# Editing a minibinder against a toxin-antitoxin translational repressor

The target is the cytotoxic translational repressor of a toxin-antitoxin stability system from Thermodesulfobacteriota.

Target sequence: MKWIVTYSKKAGKQYDALPPSVQDRLDLLTAELELLGPNRYNWKNYSKLEGSTQRYHCHIKKGKPTYVAVWEVVDNRVRLLEVTYVGTHEKAPY

Starting binder sequence: SVLEGLRRMAKEDIEEARRFARKMLRLAERLGEPENELGISLLRFFLAVIDGEDPSEARRQAESIMTEEDKEINLDTMEKLIEEFQQ

Structure prediction before any mutation:
Amino acid sequence: MKWIVTYSKKAGKQYDALPPSVQDRLDLLTAELELLGPNRYNWKNYSKLEGSTQRYHCHIKKGKPTYVAVWEVVDNRVRLLEVTYVGTHEKAPY
Amino acid sequence: SVLEGLRRMAKEDIEEARRFARKMLRLAERLGEPENELGISLLRFFLAVIDGEDPSEARRQAESIMTEEDKEINLDTMEKLIEEFQQ
């Protein structure tokens, strides 16, 4: 039932540089990912990203700048996903 | 939904579900944003139910905020929680 959520080394460093309010929102998103898995349709602008991998994104905080998160299913069999980017929409890897 | 996820977790490990719900509630309350009001009420409802307390106030707060879509998502799960943990 519960998912294992990890942050890549890069995303972990990005997280540390985020404003506290964005970190709090991301902590809530992370808790939801752990509880429910990668399909976070209740988050703003949630979508599966195009490509061969199962990558997803959503908006964490709308504003100037808008902050987003990207995560990827690493191994569905053991319910493992990885957050690979947390940062501004402008620099997002999609 | 979050409430359904917590219900399923509580059926397997009620202490884990309690910890998870408290963590989520703490985070949502710290953010203090209007968009989190329904989530906060639903988490309070969940915790009241599994703790054997009266969930009526949290239920009323949640229902006062719910859109029709929110009711479609949450009301059945709320009734199941009461049936499964308080009766």

The structures and binding effects described here all come from computation, and none has been measured.

1. What does R8K, in the binder's first helix, do to the starting design? Predicted binding is essentially unchanged. Neither arginine nor lysine keeps a lasting contact with the target, and the positive charge is preserved. The starting design remains the parent sequence, the best design so far, on which the next round builds and against which it is judged.

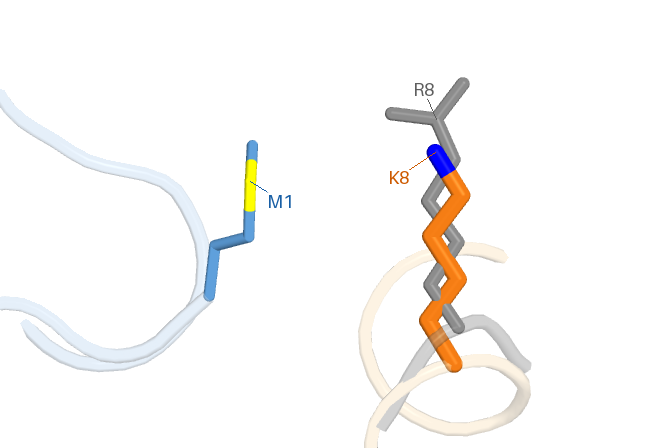
R8K is shown with target M1, with the old side chain in gray, the new one in orange and the target in blue. Each close-up shows one of several predicted models, with close polar atoms joined by dashes; the description keeps to bonds found in a majority of the models.

2. How does the design respond to F20H in helix 2? The modelled interface improves, and the edit is kept. Phenylalanine rests against target A31, E34 and L35. Histidine retains those contacts and adds a hydrogen bond to the backbone of target A31. The benefit probably comes from a ring that still covers this patch while offering a polar nitrogen to the main chain.

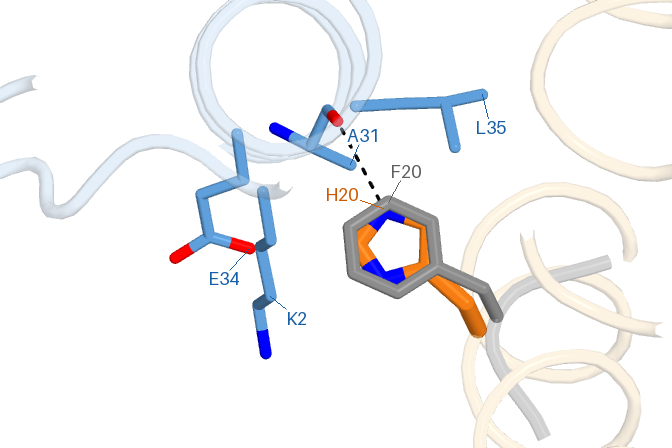
F20H is shown with target K2, A31, E34 and L35.

3. What follows from E33I, in the loop after helix 2? It brings a large predicted loss and is dropped. The glutamate forms a salt bridge with target R25, whereas the uncharged isoleucine finds no steady partner. Binder E35 also loses its bridge to that arginine, and binder V2 leaves target E32. Depriving the arginine of both acidic partners is a plausible cause.

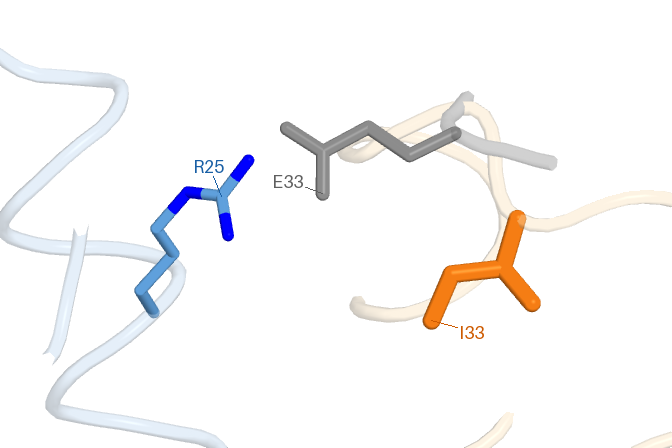
E33I is shown with target R25.

4. Does N36A in helix 3 make a difference? It is computed to be unfavorable, so the parent sequence stands. The asparagine only grazes target L28, and alanine has no lasting contact. The bridge from binder E35 to target R25 disappears too, which suggests that the asparagine may matter indirectly, by helping to position its neighbors.

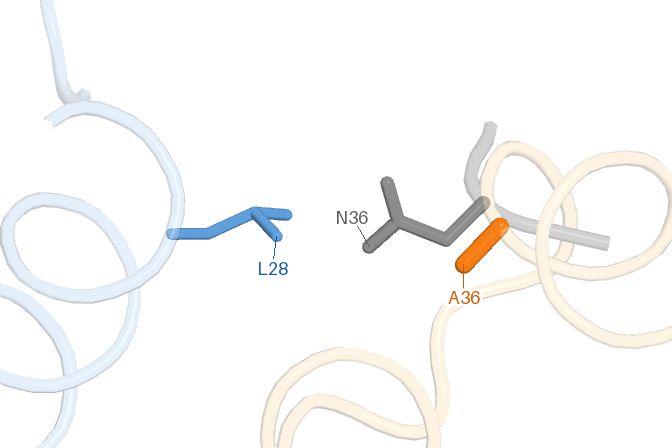
N36A is shown with target L28.

5. What is the effect of S56D in helix 4? The edit is computed to be neutral and is not retained. Neither serine nor aspartate engages the target, so the added negative charge appears to have nothing to act on across the interface.

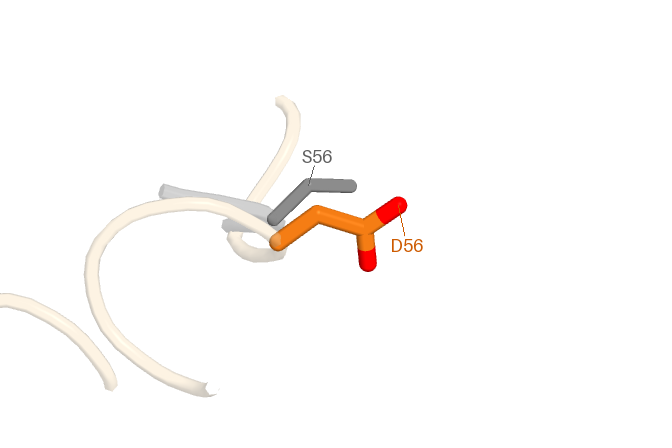
S56D is shown with no target residue near enough to draw.

6. How does G5F/L27K, spanning helices 1 and 2, fare? The modelled interface deteriorates sharply, and both edits are discarded. In the parent sequence, binder G5 brushes target L35 and L36, while binder L27 lies against target D27. The variant cannot be placed reliably on the target, so its contacts are unknown. The bulky ring, the new charge or both could be responsible.

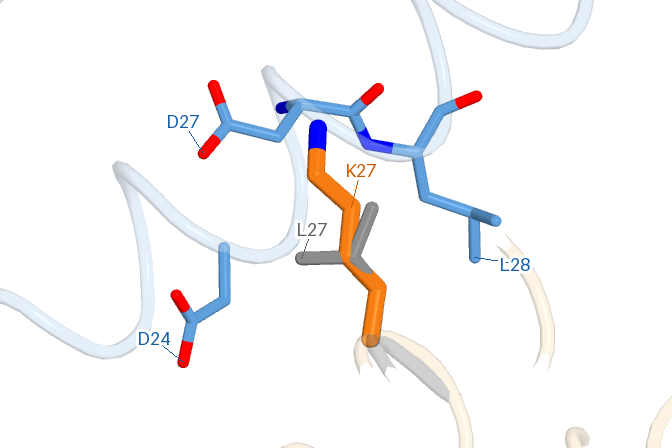
L27K is shown with target D24, D27 and L28, with the variant laid onto the earlier design's pose.

7. What happens with R30H, late in helix 2? The result is a predicted loss, and arginine stays. Its salt bridge to target D24 gives way to a hydrogen bond and packing from the shorter, mostly neutral histidine, probably a poorer match for a carboxylate. Binder L31 gains contact with target L28, but binder M24 loses target L28 and A31, and binder V2 loses target E32.

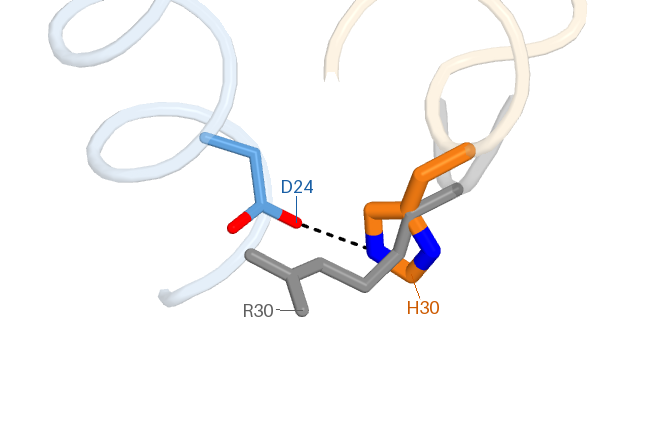
R30H is shown with target D24.

8. Where does V2L/M24V, in helices 1 and 2, leave the design? The pair is computed to be strongly unfavorable and is set aside. Beforehand, binder V2 touches target E32, and binder M24 covers target L28 and A31. Afterward, no dependable binding arrangement emerges. Valine lacks methionine's reach and is less suited to a helix, which may contribute, but the two edits cannot be judged separately.

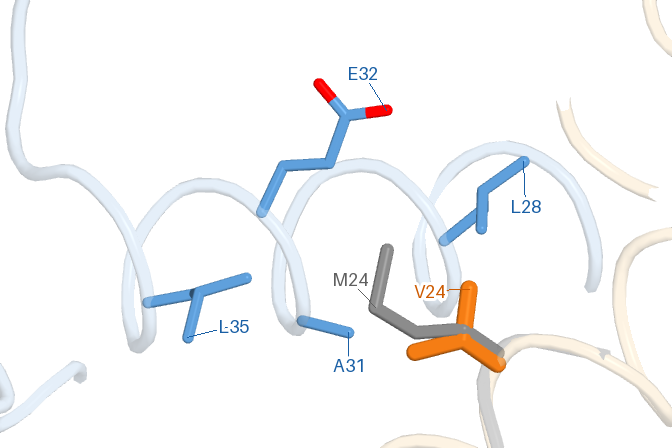
M24V is shown with target L28, A31, E32 and L35, with the variant superimposed on the earlier design's pose.

9. What comes of E16D/L27V, both in helix 2? A large predicted loss follows, leaving the parent sequence as it is. Aspartate preserves the salt bridge to target K2, and valine touches target D24 and L28 as well as D27. However, binder H20 gains contact with target K2 while losing its hydrogen bond to target A31 and its packing against target A31 and E34. The shorter side chains may reseat the helix at the histidine's expense, though neither edit is tested alone.

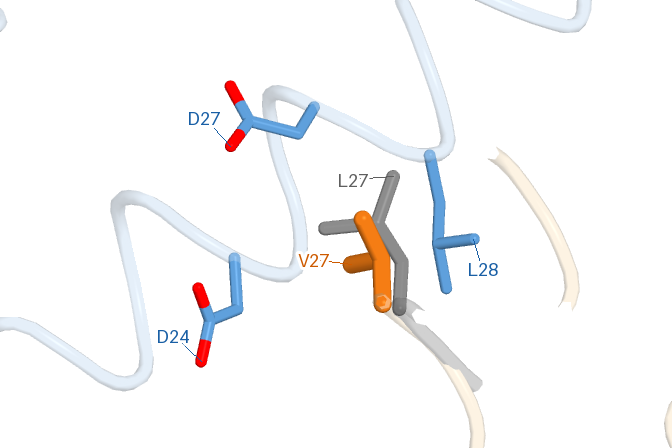
L27V is shown with target D24, D27 and L28.

10. How does the loop edit E33K affect the complex? The modelled interface deteriorates, and glutamate is retained. A salt bridge with target R25 is replaced by two positive charges close together, which presumably repel. Binder M24 also loses target A31. Binder R30 gains a bridge to target D27, perhaps one reason the predicted cost is smaller than with isoleucine in round 3.

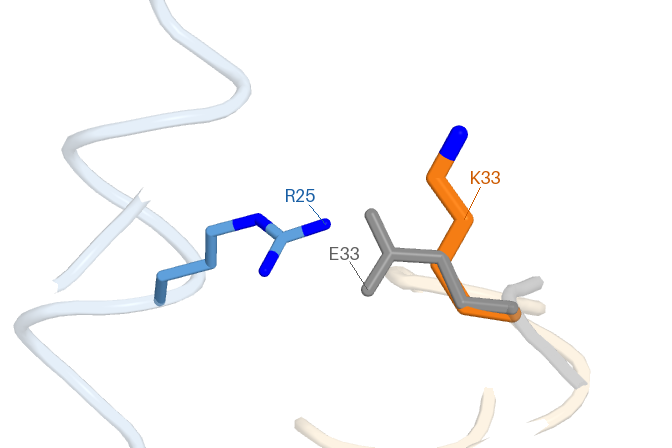
E33K is shown with target R25.

11. What does L31I, at the end of helix 2, change? It gives a predicted gain and enters the parent sequence. Leucine lies against target D24 and R25, and isoleucine contacts target L28 as well. The side chains are equal in size, so isoleucine's branching nearer the backbone may fit this surface more snugly. The gain comes even though binder V2 leaves target E32 and binder E35 loses its bridge to target R25, so neither contact seems indispensable.

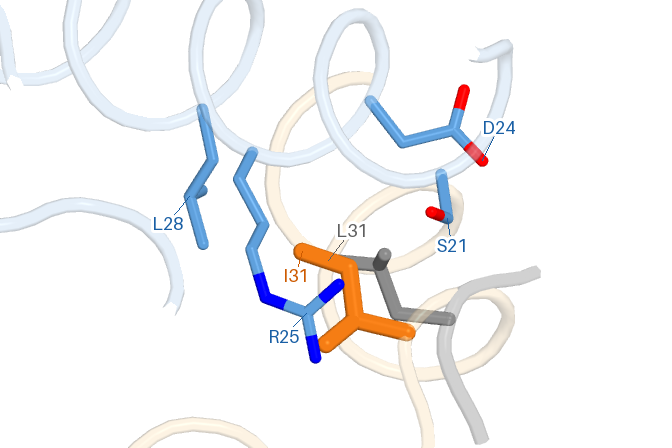
L31I is shown with target S21, D24, R25 and L28.

12. What is the outcome of G5I/L27N, in helices 1 and 2? It is computed to be highly unfavorable, and neither edit is kept. In the parent sequence, binder G5 skims target L35 and L36, and binder L27 covers target D24, D27 and L28. The variant docks differently. Its I5 meets target D27 and L28, while its N27 lies against target Y41 and N42 and hydrogen-bonds to target N42 and the backbone of target N39. These new contacts apparently do not make up for the original arrangement, and either edit could drive the move.

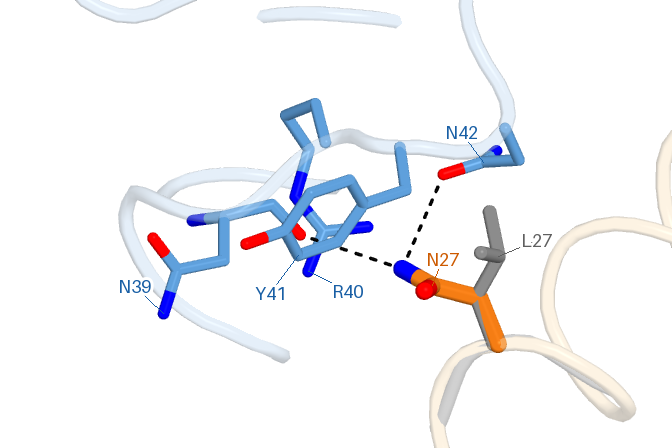
L27N is shown with target N39, R40, Y41 and N42, with the old binder laid onto the new pose.

13. How does G5N/G39M, in helices 1 and 3, compare with the parent sequence? The modelled interface improves, and both edits carry forward. Binder N5 settles against target L35 and L36, which glycine scarcely reaches. Binder M39 extends to target L28 from a position that had no stable contact, and binder M24 adds target L35. Both new side chains plausibly fill space around the target's leucines, but their individual contributions are unknown.

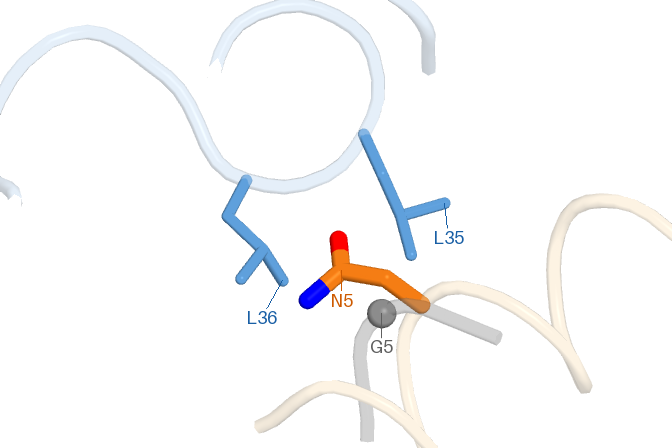
G5N is shown with target L35 and L36.

14. What does I31N do in helix 2? It causes a large predicted loss and is rejected. Asparagine still touches target D24 and R25 and even hydrogen-bonds to their backbone, while binder E33 adds packing against target R25. Yet isoleucine's contact with target L28 is gone, as is that of binder M24. The hydrogen bonds probably cannot repay the loss of nonpolar packing and the cost of taking an amide out of water.

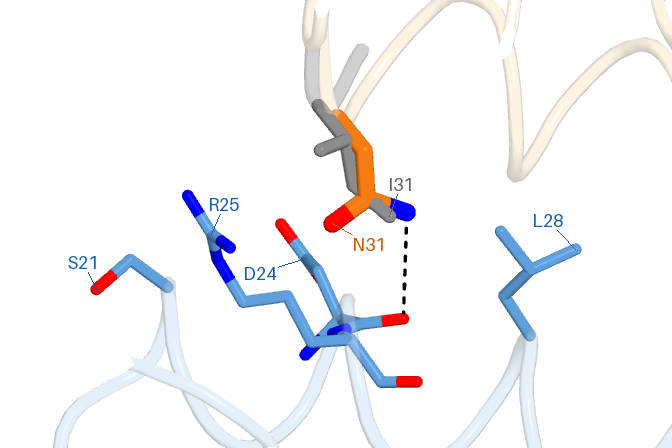
I31N is shown with target S21, D24, R25 and L28.

15. And what of I31L at the same position? The edit is computed to be unfavorable, so isoleucine stays, in agreement with round 11. This time both isomers contact target D24, R25 and L28, so simply reaching that leucine cannot explain the preference. Binder M24 does lose target L28, suggesting that side-chain shape here influences how the neighboring residues pack.

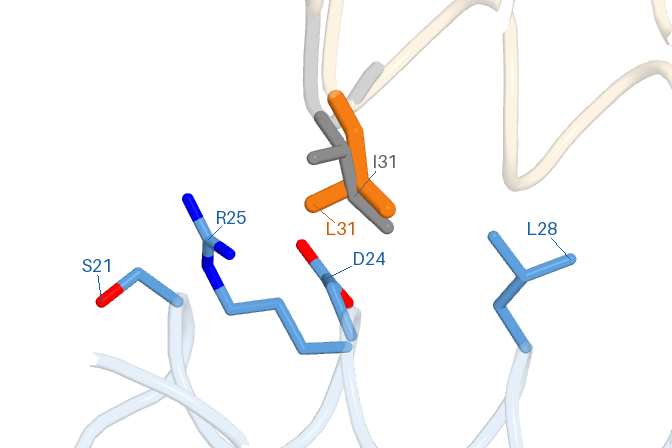
I31L is shown with target S21, D24, R25 and L28.

16. How does M24Y, in the middle of helix 2, turn out? The modelled interface deteriorates greatly, and methionine remains. Tyrosine keeps methionine's contacts with target L28 and L35 but trades target A31 for packing and a hydrogen bond with target E32. Binder M39 also loses target L28. The rigid ring may be too bulky for a space that flexible methionine can share with its neighbors.

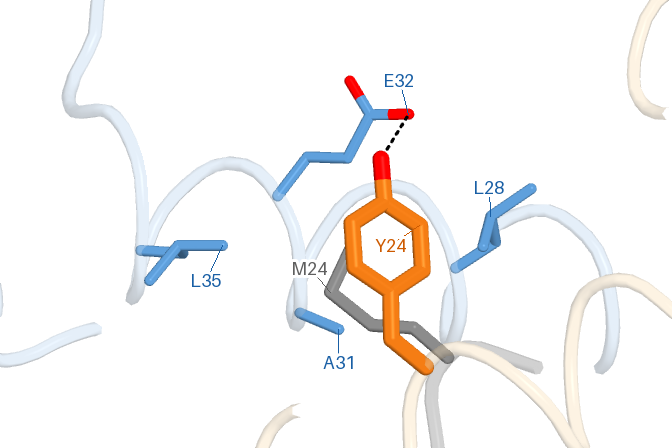
M24Y is shown with target L28, A31, E32 and L35.

17. What results from R19P in helix 2? Predicted binding stays about level, and the parent sequence is unchanged. Neither residue holds a contact with the target. Proline usually strains a helix, however, so this result is weak evidence that the real fold would tolerate it.

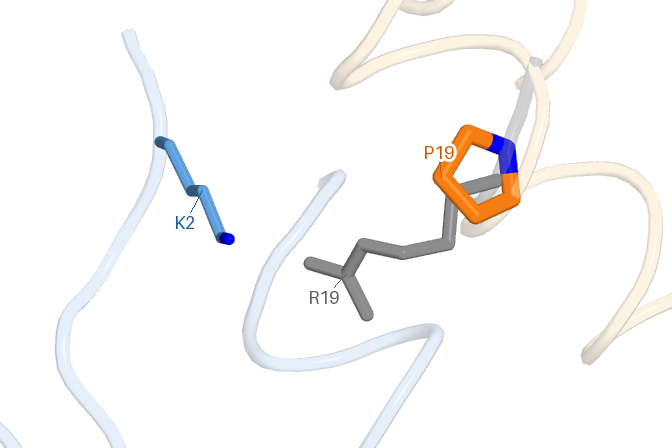
R19P is shown with target K2.

18. What effect does H20N/I31K have, with both edits in helix 2? The predicted loss is large, and the pair is not adopted. In the parent sequence, binder H20 hydrogen-bonds to the backbone of target A31 and rests against target A31, E34 and L35, while binder I31 covers target D24, R25 and L28. The variant's placement is too uncertain to assign contacts. Removing the ring and putting a charge at a nonpolar position could each do harm, but this round does not separate them.

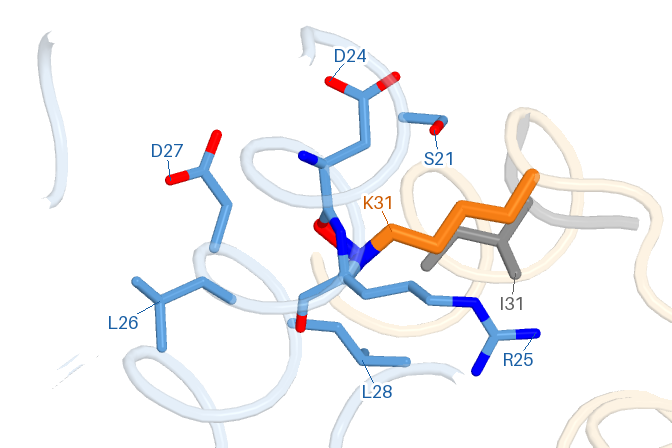
I31K is shown with target S21, D24, R25, L26, D27 and L28, with the variant laid onto the earlier design's pose.

The best design is the one from round 13. It carries G5N/F20H/L31I/G39M, has a confidently modelled interface and shows a large predicted gain over the start.

Final binder sequence: SVLENLRRMAKEDIEEARRHARKMLRLAERIGEPENELMISLLRFFLAVIDGEDPSEARRQAESIMTEEDKEINLDTMEKLIEEFQQ

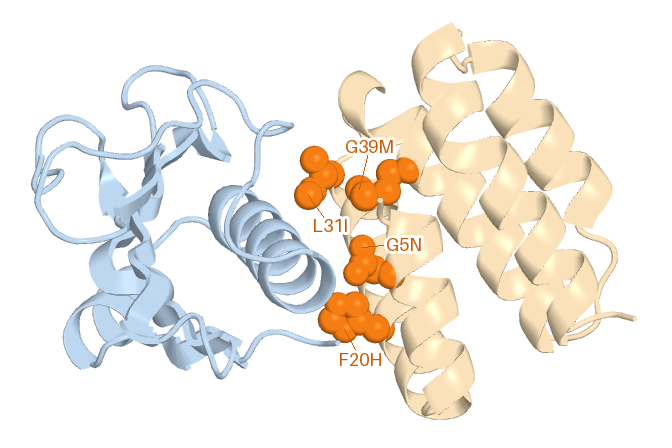
The whole final complex is shown with the target in pale blue, the binder in pale orange and the side chains that differ from the start as orange spheres.

The predictions favor a binder that covers the target's nonpolar helical strip of L28, A31, L35 and L36, with binder helix 2 doing most of the work. On that helix they prefer histidine at position 20, for packing plus a backbone hydrogen bond, flexible methionine at 24, and isoleucine over leucine or asparagine at 31. Binder L27 is worth keeping, although its replacements appear only in paired edits. Binder N5 and M39 are favored as a pair, extending the coverage alongside binder V2 and L6.

Around that strip, the models favor complementary charges, most clearly binder R30 against target D24 and binder E33 against target R25. The final model also bridges binder E16, K23 and E35 to target K2, E34 and K44, respectively. The predictions argue against removing the acid at binder position 33, trimming binder N36 to alanine, or buying a hydrogen bond at the cost of packing around target L28. Edits at positions with no target contact leave computed binding about where it is.